# A minibinder against a bacterial Fido domain

The most distinctive residue of this site is a tryptophan on one of the target's helices, offering a broad aromatic face to the binder. Nearby lie a short strand with backbone groups available for pairing and a loop carrying an arginine and a leucine. The target is a bacterial Fido domain-containing protein, and the binder is a miniprotein of 87 residues. Every structure and every effect on binding described here is computed, not measured.

Target sequence: MRYLNFAELLAINWQIAAMRQMPYGILTRSAVEEALARPQTRIDDYEPFASVFEKAAVLLDSLMKSRPFLSGNILTALLAADVMLRLNGVCLKTQEEDLEQLQSISLLQMTIPQIADWLQMRSDAQTANSL

Starting binder: MSEHKYSIEIGAPSIEEINRFLEELKDFIKSEMPDVDVEFSEPTPFTSPSGNEFFMSEMTIRSKNDPDPGRKVKEILNSKYPPHPRR

Co-folded model of the target and the binder:
């Protein structure tokens, strides 16, 4: 299992800010660090987020809810989850309509398993491997 | 309880841009929160995983009267840089 590090997450948000010609800022450093750590959580031998989709979902959820960046938090959360899935051999395919669904996910307070299912339904690599 | 603080990290792709942004942000925060002190560190280079260089500074807001100055700072910055202009 490969995880995003601090520099990789900053680079994602920085690229989004640069593309939109907006300033770059970290409003809550501890929230960034916590979002990066939560997918790796272990309690003895127990992993509360065991699947790659649950790990990506908790990363996405943490970033969307804590909003640690000055700008681009929703898109950063999606791209961070996408990169984490790609690092682990999963291809996430999203459409522009999915960005509106992400806002609804945040507003509806979806659970981590529900977000994981949302990500899995839009992923090809694990489905493609079954062929 | 002498002083409460909140820190943010600010970045930009050039020294000119980060100095301009820090100055603008400091002025904005002080206009909205006149009782706080705002300081920032000297910008330092930070290299992205793709090899692009940018500069980072830590801006610290200190308040004697507000036990959680970060809540108001986030509110005024969200107003200045809204995450989504509609919907």
């Amino acid at each position: 299992m490969r995880y995003l590090n601090f520099a990789e997450l900053l680079a994602i948000n920085w690229q989004i800010a640069a593309m939109r010609q907006m300033p770059y800022g970290i409003l809550t450093r501890s929230a960034v660090e916590e979002a990066l750590a939560r997918p790796q959580t272990r309690i003895d031998d127990y992993e509360p987020f065991a699947s790659v989709f649950e790990k990506a979902a908790v990363l996405l959820d943490s970033l969307m809810k804590s909003r640690p960046f000055l700008s681009g938090n929703i898109l950063t959360a999606l791209l961070a989850a996408d990169v984490m899935l790609r690092l682990n051999g999963v291809c996430l395919k999203t459409q522009e309509e999915d960005l509106e669904q992400l806002q609804s996910i945040s507003l509806l307070q979806m659970t981590i398993p529900q977000i994981a299912d949302w990500l899995q339904m839009r992923s090809d690599a694990q489905t493609a491997n079954s062929l | 309880m002498s002083e409460h603080k909140y820190s943010i990290e600010i970045g930009a792709p050039s020294i000119e841009e980060i100095n301009r942004f820090l100055e603008e942000l400091k002025d904005f925060i002080k206009s909205e929160m006149p009782d706080v002190d705002v300081e920032f560190s000297e910008p330092t280079p930070f290299t992205s995983p793709s090899g692009n260089e940018f500069f980072m500074s830590e801006m610290t807001i200190r308040s004697k009267n507000d036990p959680d100055p970060g809540r108001k700072v986030k509110e005024i910055l969200n107003s200045k840089y809204p995450p989504h202009p509609r919907r």

In the starting model, the binder's first strand pairs with the target's strand, E9 bonding to the backbone of I26 and G11 to that of Y24. Binder F46, P49, N52 and F54 cover the helix bearing the tryptophan, W14. The binder's second helix rests on target M22, P23, L27 and L70, and its tail reaches target R67 and Q103. Each step makes substitutions in the reference, meaning the best design so far, and is judged against it.

## The tail and the first strand

Step 1 is R87K, and the variant is predicted to keep the binding strength of the reference. R87, the binder's last residue, only grazes target Q103, and the lysine finds no lasting partner. The charge is preserved and there is little contact to lose, so the reference stands.

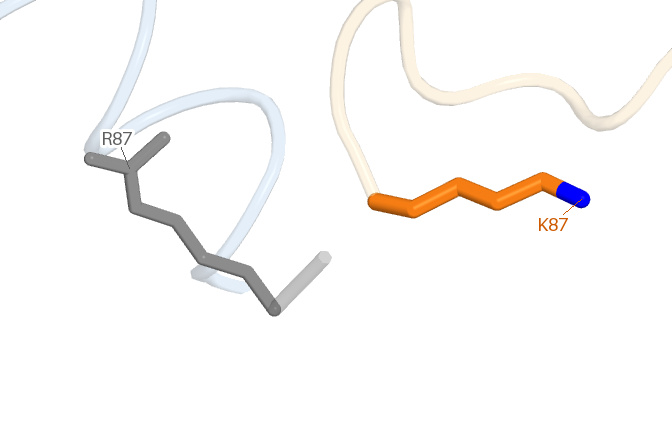
R87K, with the old binder laid onto the new pose and no target residue near enough to draw; close-ups show old side chains in gray, new ones in orange and target residues in blue. In every panel, a dashed line is a polar contact in that particular model; the discussion ignores those that don't recur across predictions.

For step 2, I10Q, the prediction is far worse binding. Binder I10 only brushes target Y24 and G25, yet with glutamine there the binder cannot be placed with confidence. So light a contact does not explain the loss. Isoleucine favors strands and here sits between the pairing residues E9 and G11, so it may hold this edge in shape. I10 stays.

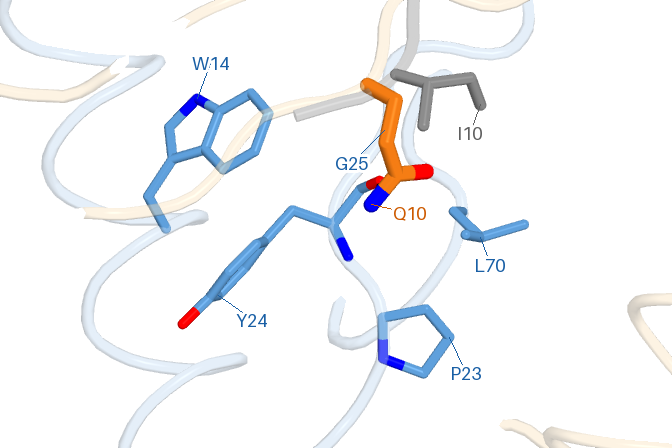
I10Q, with target W14, P23, Y24, G25 and L70.

In step 3, the binder bearing I10Y+P49Y+K74N+L77I is expected to stick far less well than the reference. No reliable pose emerges, so we have only the old contacts: binder P49 lies on target A7 and E8, K74 on L27, and L77 on L70. I10 is again replaced, which is suggestive, but any of these substitutions could be responsible. None is kept.

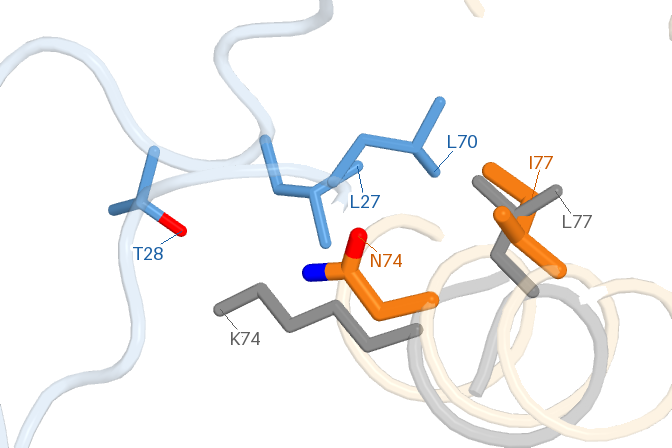
K74N and L77I, with the variant laid onto the earlier pose, beside target L27, T28 and L70.

## The tryptophan face and the second helix

With F54M in step 4, the complex is predicted to form far more readily, and this variant becomes the reference. Position 54, on the binder's fourth strand, packs against target W14 both before and after. Binder P13 gains contact with target A18, while I8 leaves target L27, and E9 loses its backbone bond to I26 and its salt bridge to R29. A flexible methionine may settle more easily against the indole ring, but the contacts do not account for so large a gain.

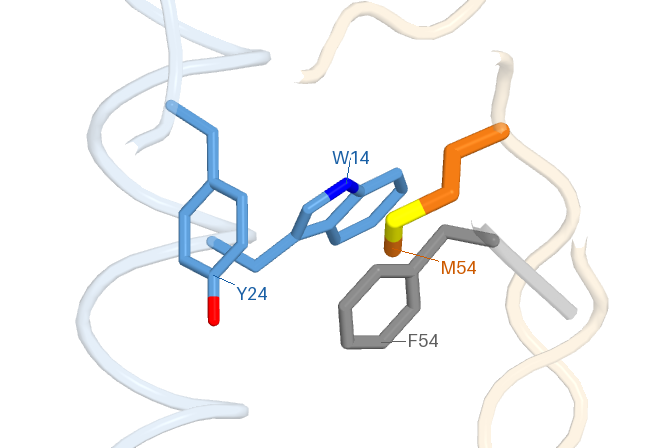
F54M, with target W14 and Y24.

In step 5, modelled binding after M54K+K74G+Y81R+P83I is far worse than that of the reference, and the pose is no longer trustworthy. In the reference, binder M54 covers target W14, K74 contacts L27 and T28, Y81 lies across M22, P23, L70 and S71, and P83 meets R67 and I74. Putting charges on largely nonpolar patches and a glycine in a helix could each be costly, though this step cannot separate them. The set is discarded.

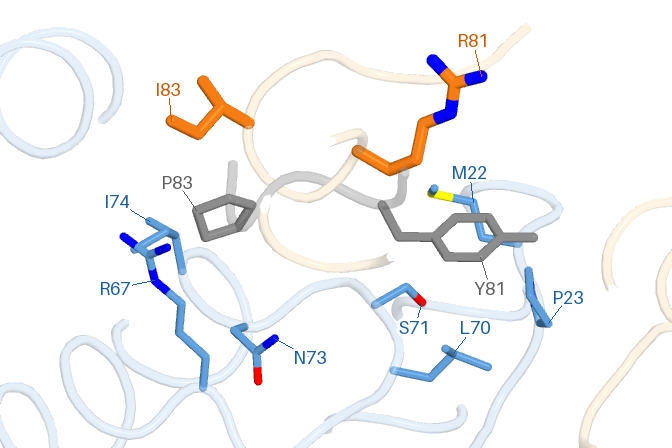
Y81R and P83I, with the variant laid onto the earlier pose, beside target M22, P23, R67, L70, S71, N73 and I74.

## The arginine loop and the surrounding contacts

The step 6 variant, P82D, gains predicted strength over the reference and replaces it. P82, just past the binder's second helix, has no persistent contact with the target. The aspartate forms a salt bridge with target R67, and its backbone hydrogen-bonds to that residue too. It also packs on S71 and N73 and hydrogen-bonds to N73 and the backbone of G72.

A short carboxylate suits a loop offering both a positive charge and hydrogen-bond donors, which probably explains the gain. Binder N78 also picks up the backbone of target F69, while binder P83 gives up its packing on R67 and I74.

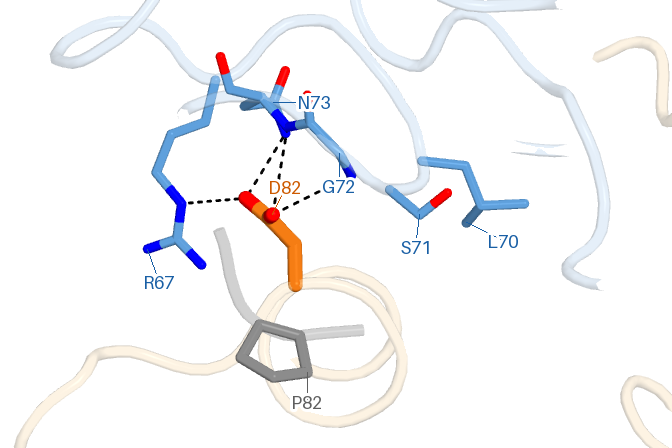
P82D, with target R67, L70, S71, G72 and N73.

For step 7, F21Q+N52K+M54F+P85L, the computed verdict is no difference, and the reference is unchanged. Binder Q21 keeps target P23 but loses the phenylalanine's contacts with target Q21 and M22. Binder K52 lets go of W14, F54 still packs on it, and L85 touches target Q103 as the proline did. Binder E9 regains its backbone bond to I26.

Notice that phenylalanine returns to position 54 at no net cost. Either the other substitutions compensate, or methionine's advantage depends on its surroundings.

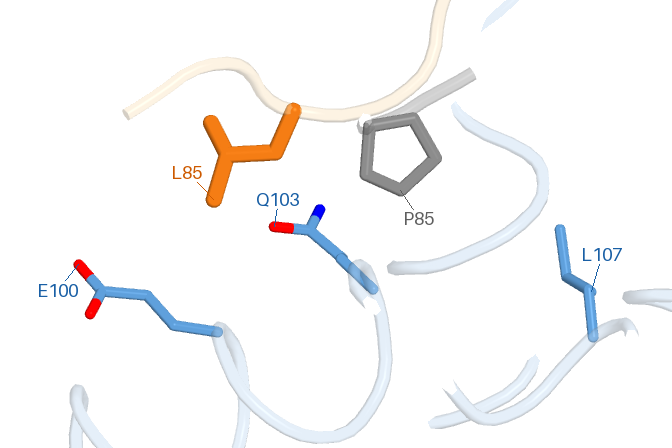
P85L, with target E100, Q103 and L107.

In step 8, the binder bearing F21Q+S48M+N78H+H84E is predicted to hold the target better, and it becomes the reference. Binder S48 had no stable contact, whereas M48 reaches from the third strand onto target A11 and W14. H78 keeps the asparagine's contacts with target R67 and F69, and adds packing on L27 and a bond to the R67 backbone. E84 replaces the histidine's hydrogen bond and packing against R67 with a salt bridge.

Binder Q21 again touches only P23, and E9 recovers its pairing with I26, while binder P13 and N52 leave W14. Nonpolar cover for the tryptophan and another acid beside the arginine both make chemical sense, but no single substitution can take the credit.

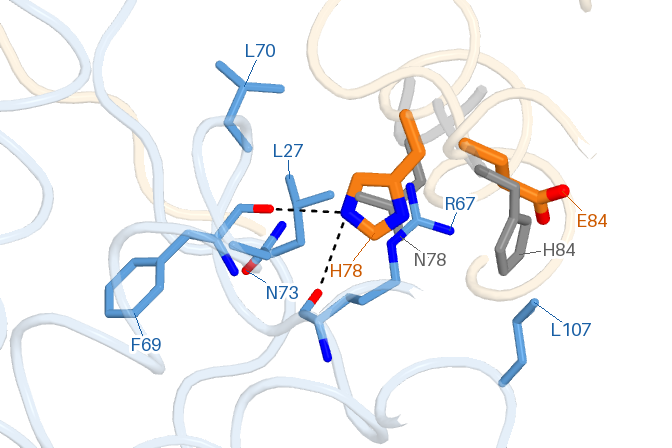
N78H and H84E, with target L27, R67, F69, L70, N73 and L107.

## The paired strand and the rim

With I8L in step 9, the complex is expected to form about as readily as before. Either isomer at this first-strand position packs on target L27, although binder Y6 loses its hydrogen bond to target T28. The contact seems to accept either aliphatic shape, and I8 is retained.

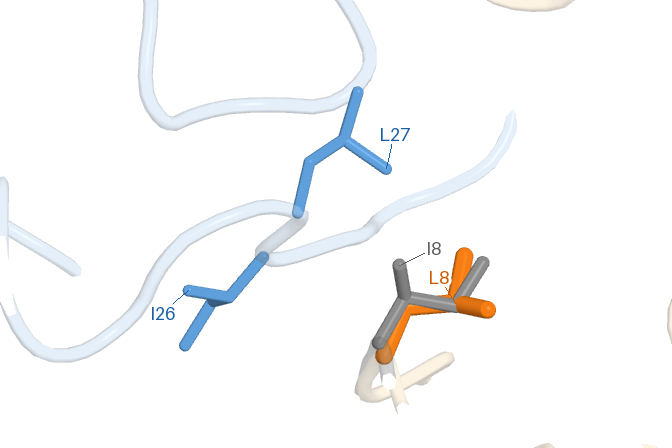
I8L, with target I26 and L27.

In step 10, predicted binding after E9D is on par with the reference. The shorter acid keeps the backbone bond to target I26 and the salt bridge to R29. It stops packing on I26, while binder Y6 gains packing on L27. The main polar contacts survive, which plausibly explains the tie, and E9 stays.

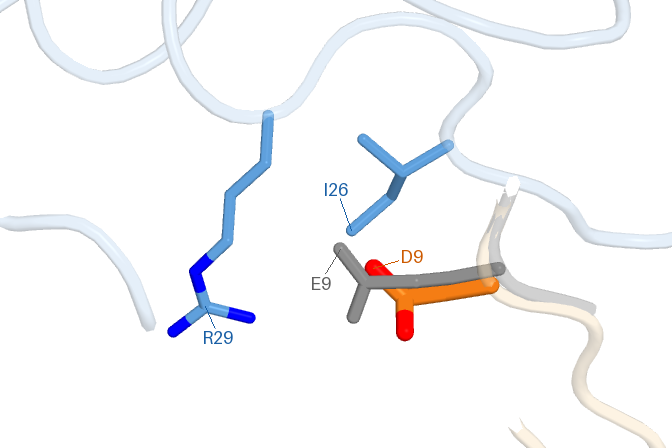
E9D, with target I26 and R29.

The step 11 variant, P49R, keeps the modelled strength of the reference and is not adopted. P49, in a binder loop, rests on target A7 and A11, whereas the arginine settles on nothing. This small patch at the rim apparently contributes little.

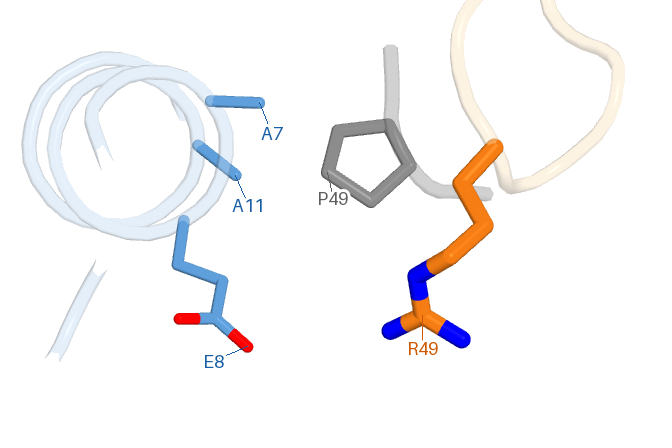
P49R, with target A7, E8 and A11.

## The proline patch and the flanking loops

For step 12, Y81R, the prediction is far worse binding, so the tyrosine stays. From the binder's second helix, Y81 packs on target M22, P23 and L70. Arginine still reaches M22 and L70 but loses P23. Aromatic rings stack well on proline, and a flexible, charged side chain is probably a poor substitute in this nonpolar patch. This substitution may also have been enough to cause the loss in step 5.

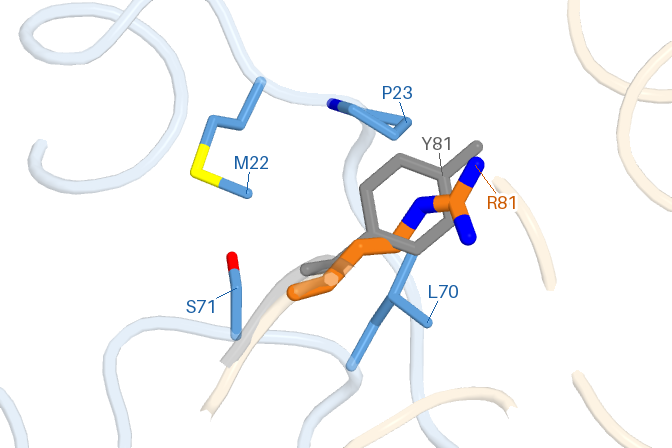
Y81R, with target M22, P23, L70 and S71.

In step 13, the binder bearing R87Y is computed to stick about as well as the reference, which stands. Binder R87 now just skims target S104, and tyrosine makes no sustained contact. As with lysine earlier, the end of the chain seems to matter little.

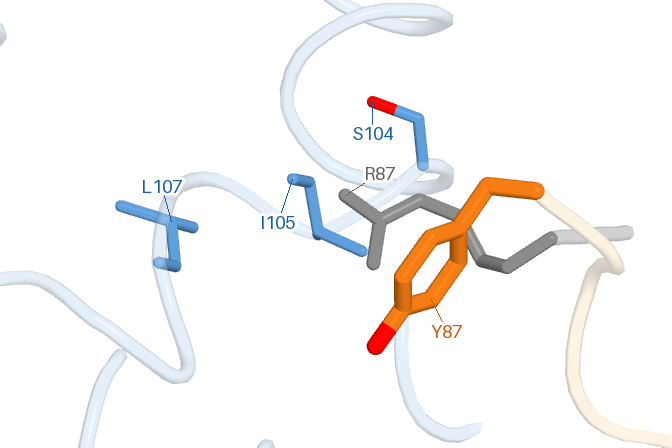
R87Y, with target S104, I105 and L107.

With Q21E in step 14, the complex is predicted to form just as readily. Glutamine and glutamate, on the binder's first helix, both pack on target P23. They are nearly the same shape and the new charge finds no partner, so a tie is unsurprising. The glutamine is kept.

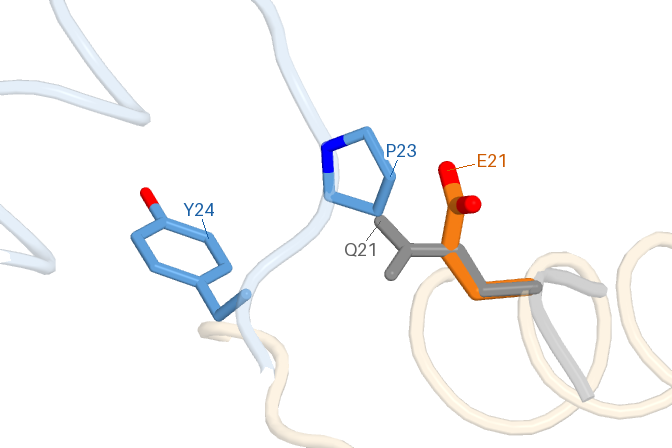
Q21E, with target P23 and Y24.

In step 15, expected binding after F46Y matches that of the reference. Either ring packs on target L10 from the binder's third strand, and the added hydroxyl makes no hydrogen bond to the target. F46 remains.

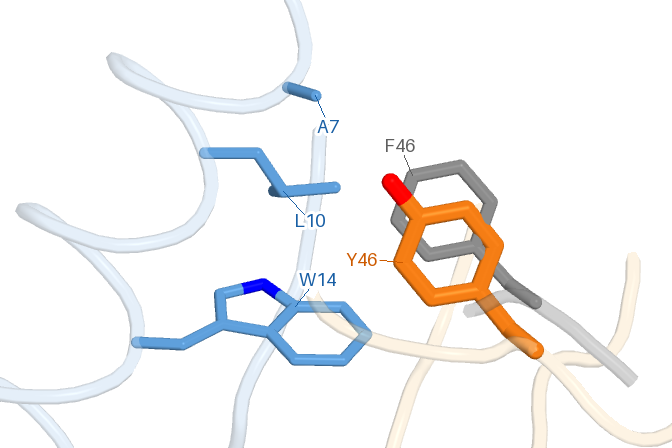
F46Y, with target A7, L10 and W14.

The step 16 variant, D82P, loses predicted strength against the reference and is rejected. Restoring proline removes this position's contacts with target R67, S71, G72 and N73. Binder H78 also loses its bond to the F69 backbone, and P85 leaves target Q103. This mirrors step 6 and supports a contribution from D82 even with E84 present.

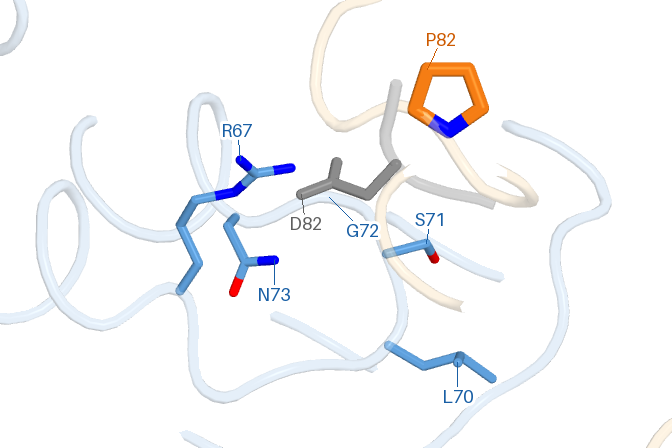
D82P, with target R67, L70, S71, G72 and N73.

## What the target wants from a binder

The best design is the one from step 8, carrying F21Q+S48M+F54M+N78H+P82D+H84E. It is predicted to bind far better than the starting binder, with a confidently modelled interface.

Final binder: MSEHKYSIEIGAPSIEEINRQLEELKDFIKSEMPDVDVEFSEPTPFTMPSGNEMFMSEMTIRSKNDPDPGRKVKEILHSKYDPEPRR

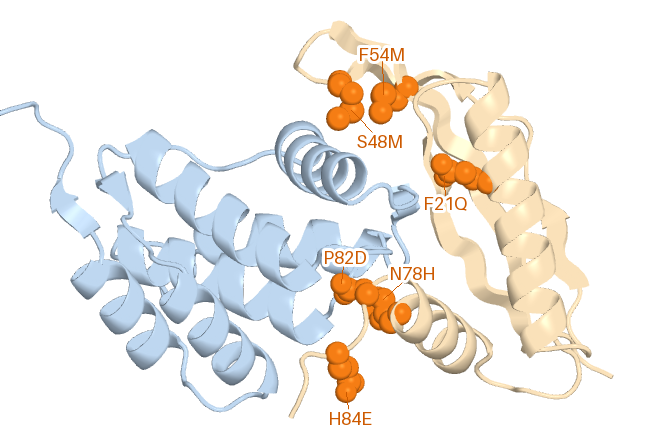
The final complex, with the target in pale blue, the binder in pale orange and side chains that differ from the start as orange spheres.

The predictions favor a short acid at binder position 82, engaging target R67 and the loop through N73, and tyrosine at 81, lying across target M22, P23 and L70. They favor nonpolar cover on target W14, provided by binder M48, M54 and M56. Of these, only M54 was tested alone, and its advantage may depend on context. M48, along with H78 and E84 beside target R67, is supported only as part of a group.

The favored designs also keep the first strand against target Y24 to L27, with isoleucine at binder position 10, an aliphatic residue at 8 and an acid at 9 facing target R29. Binder positions 21, 46, 49 and 87 tolerate the substitutions tried singly there. What the predictions advise against is glutamine at 10, arginine at 81 and proline at 82.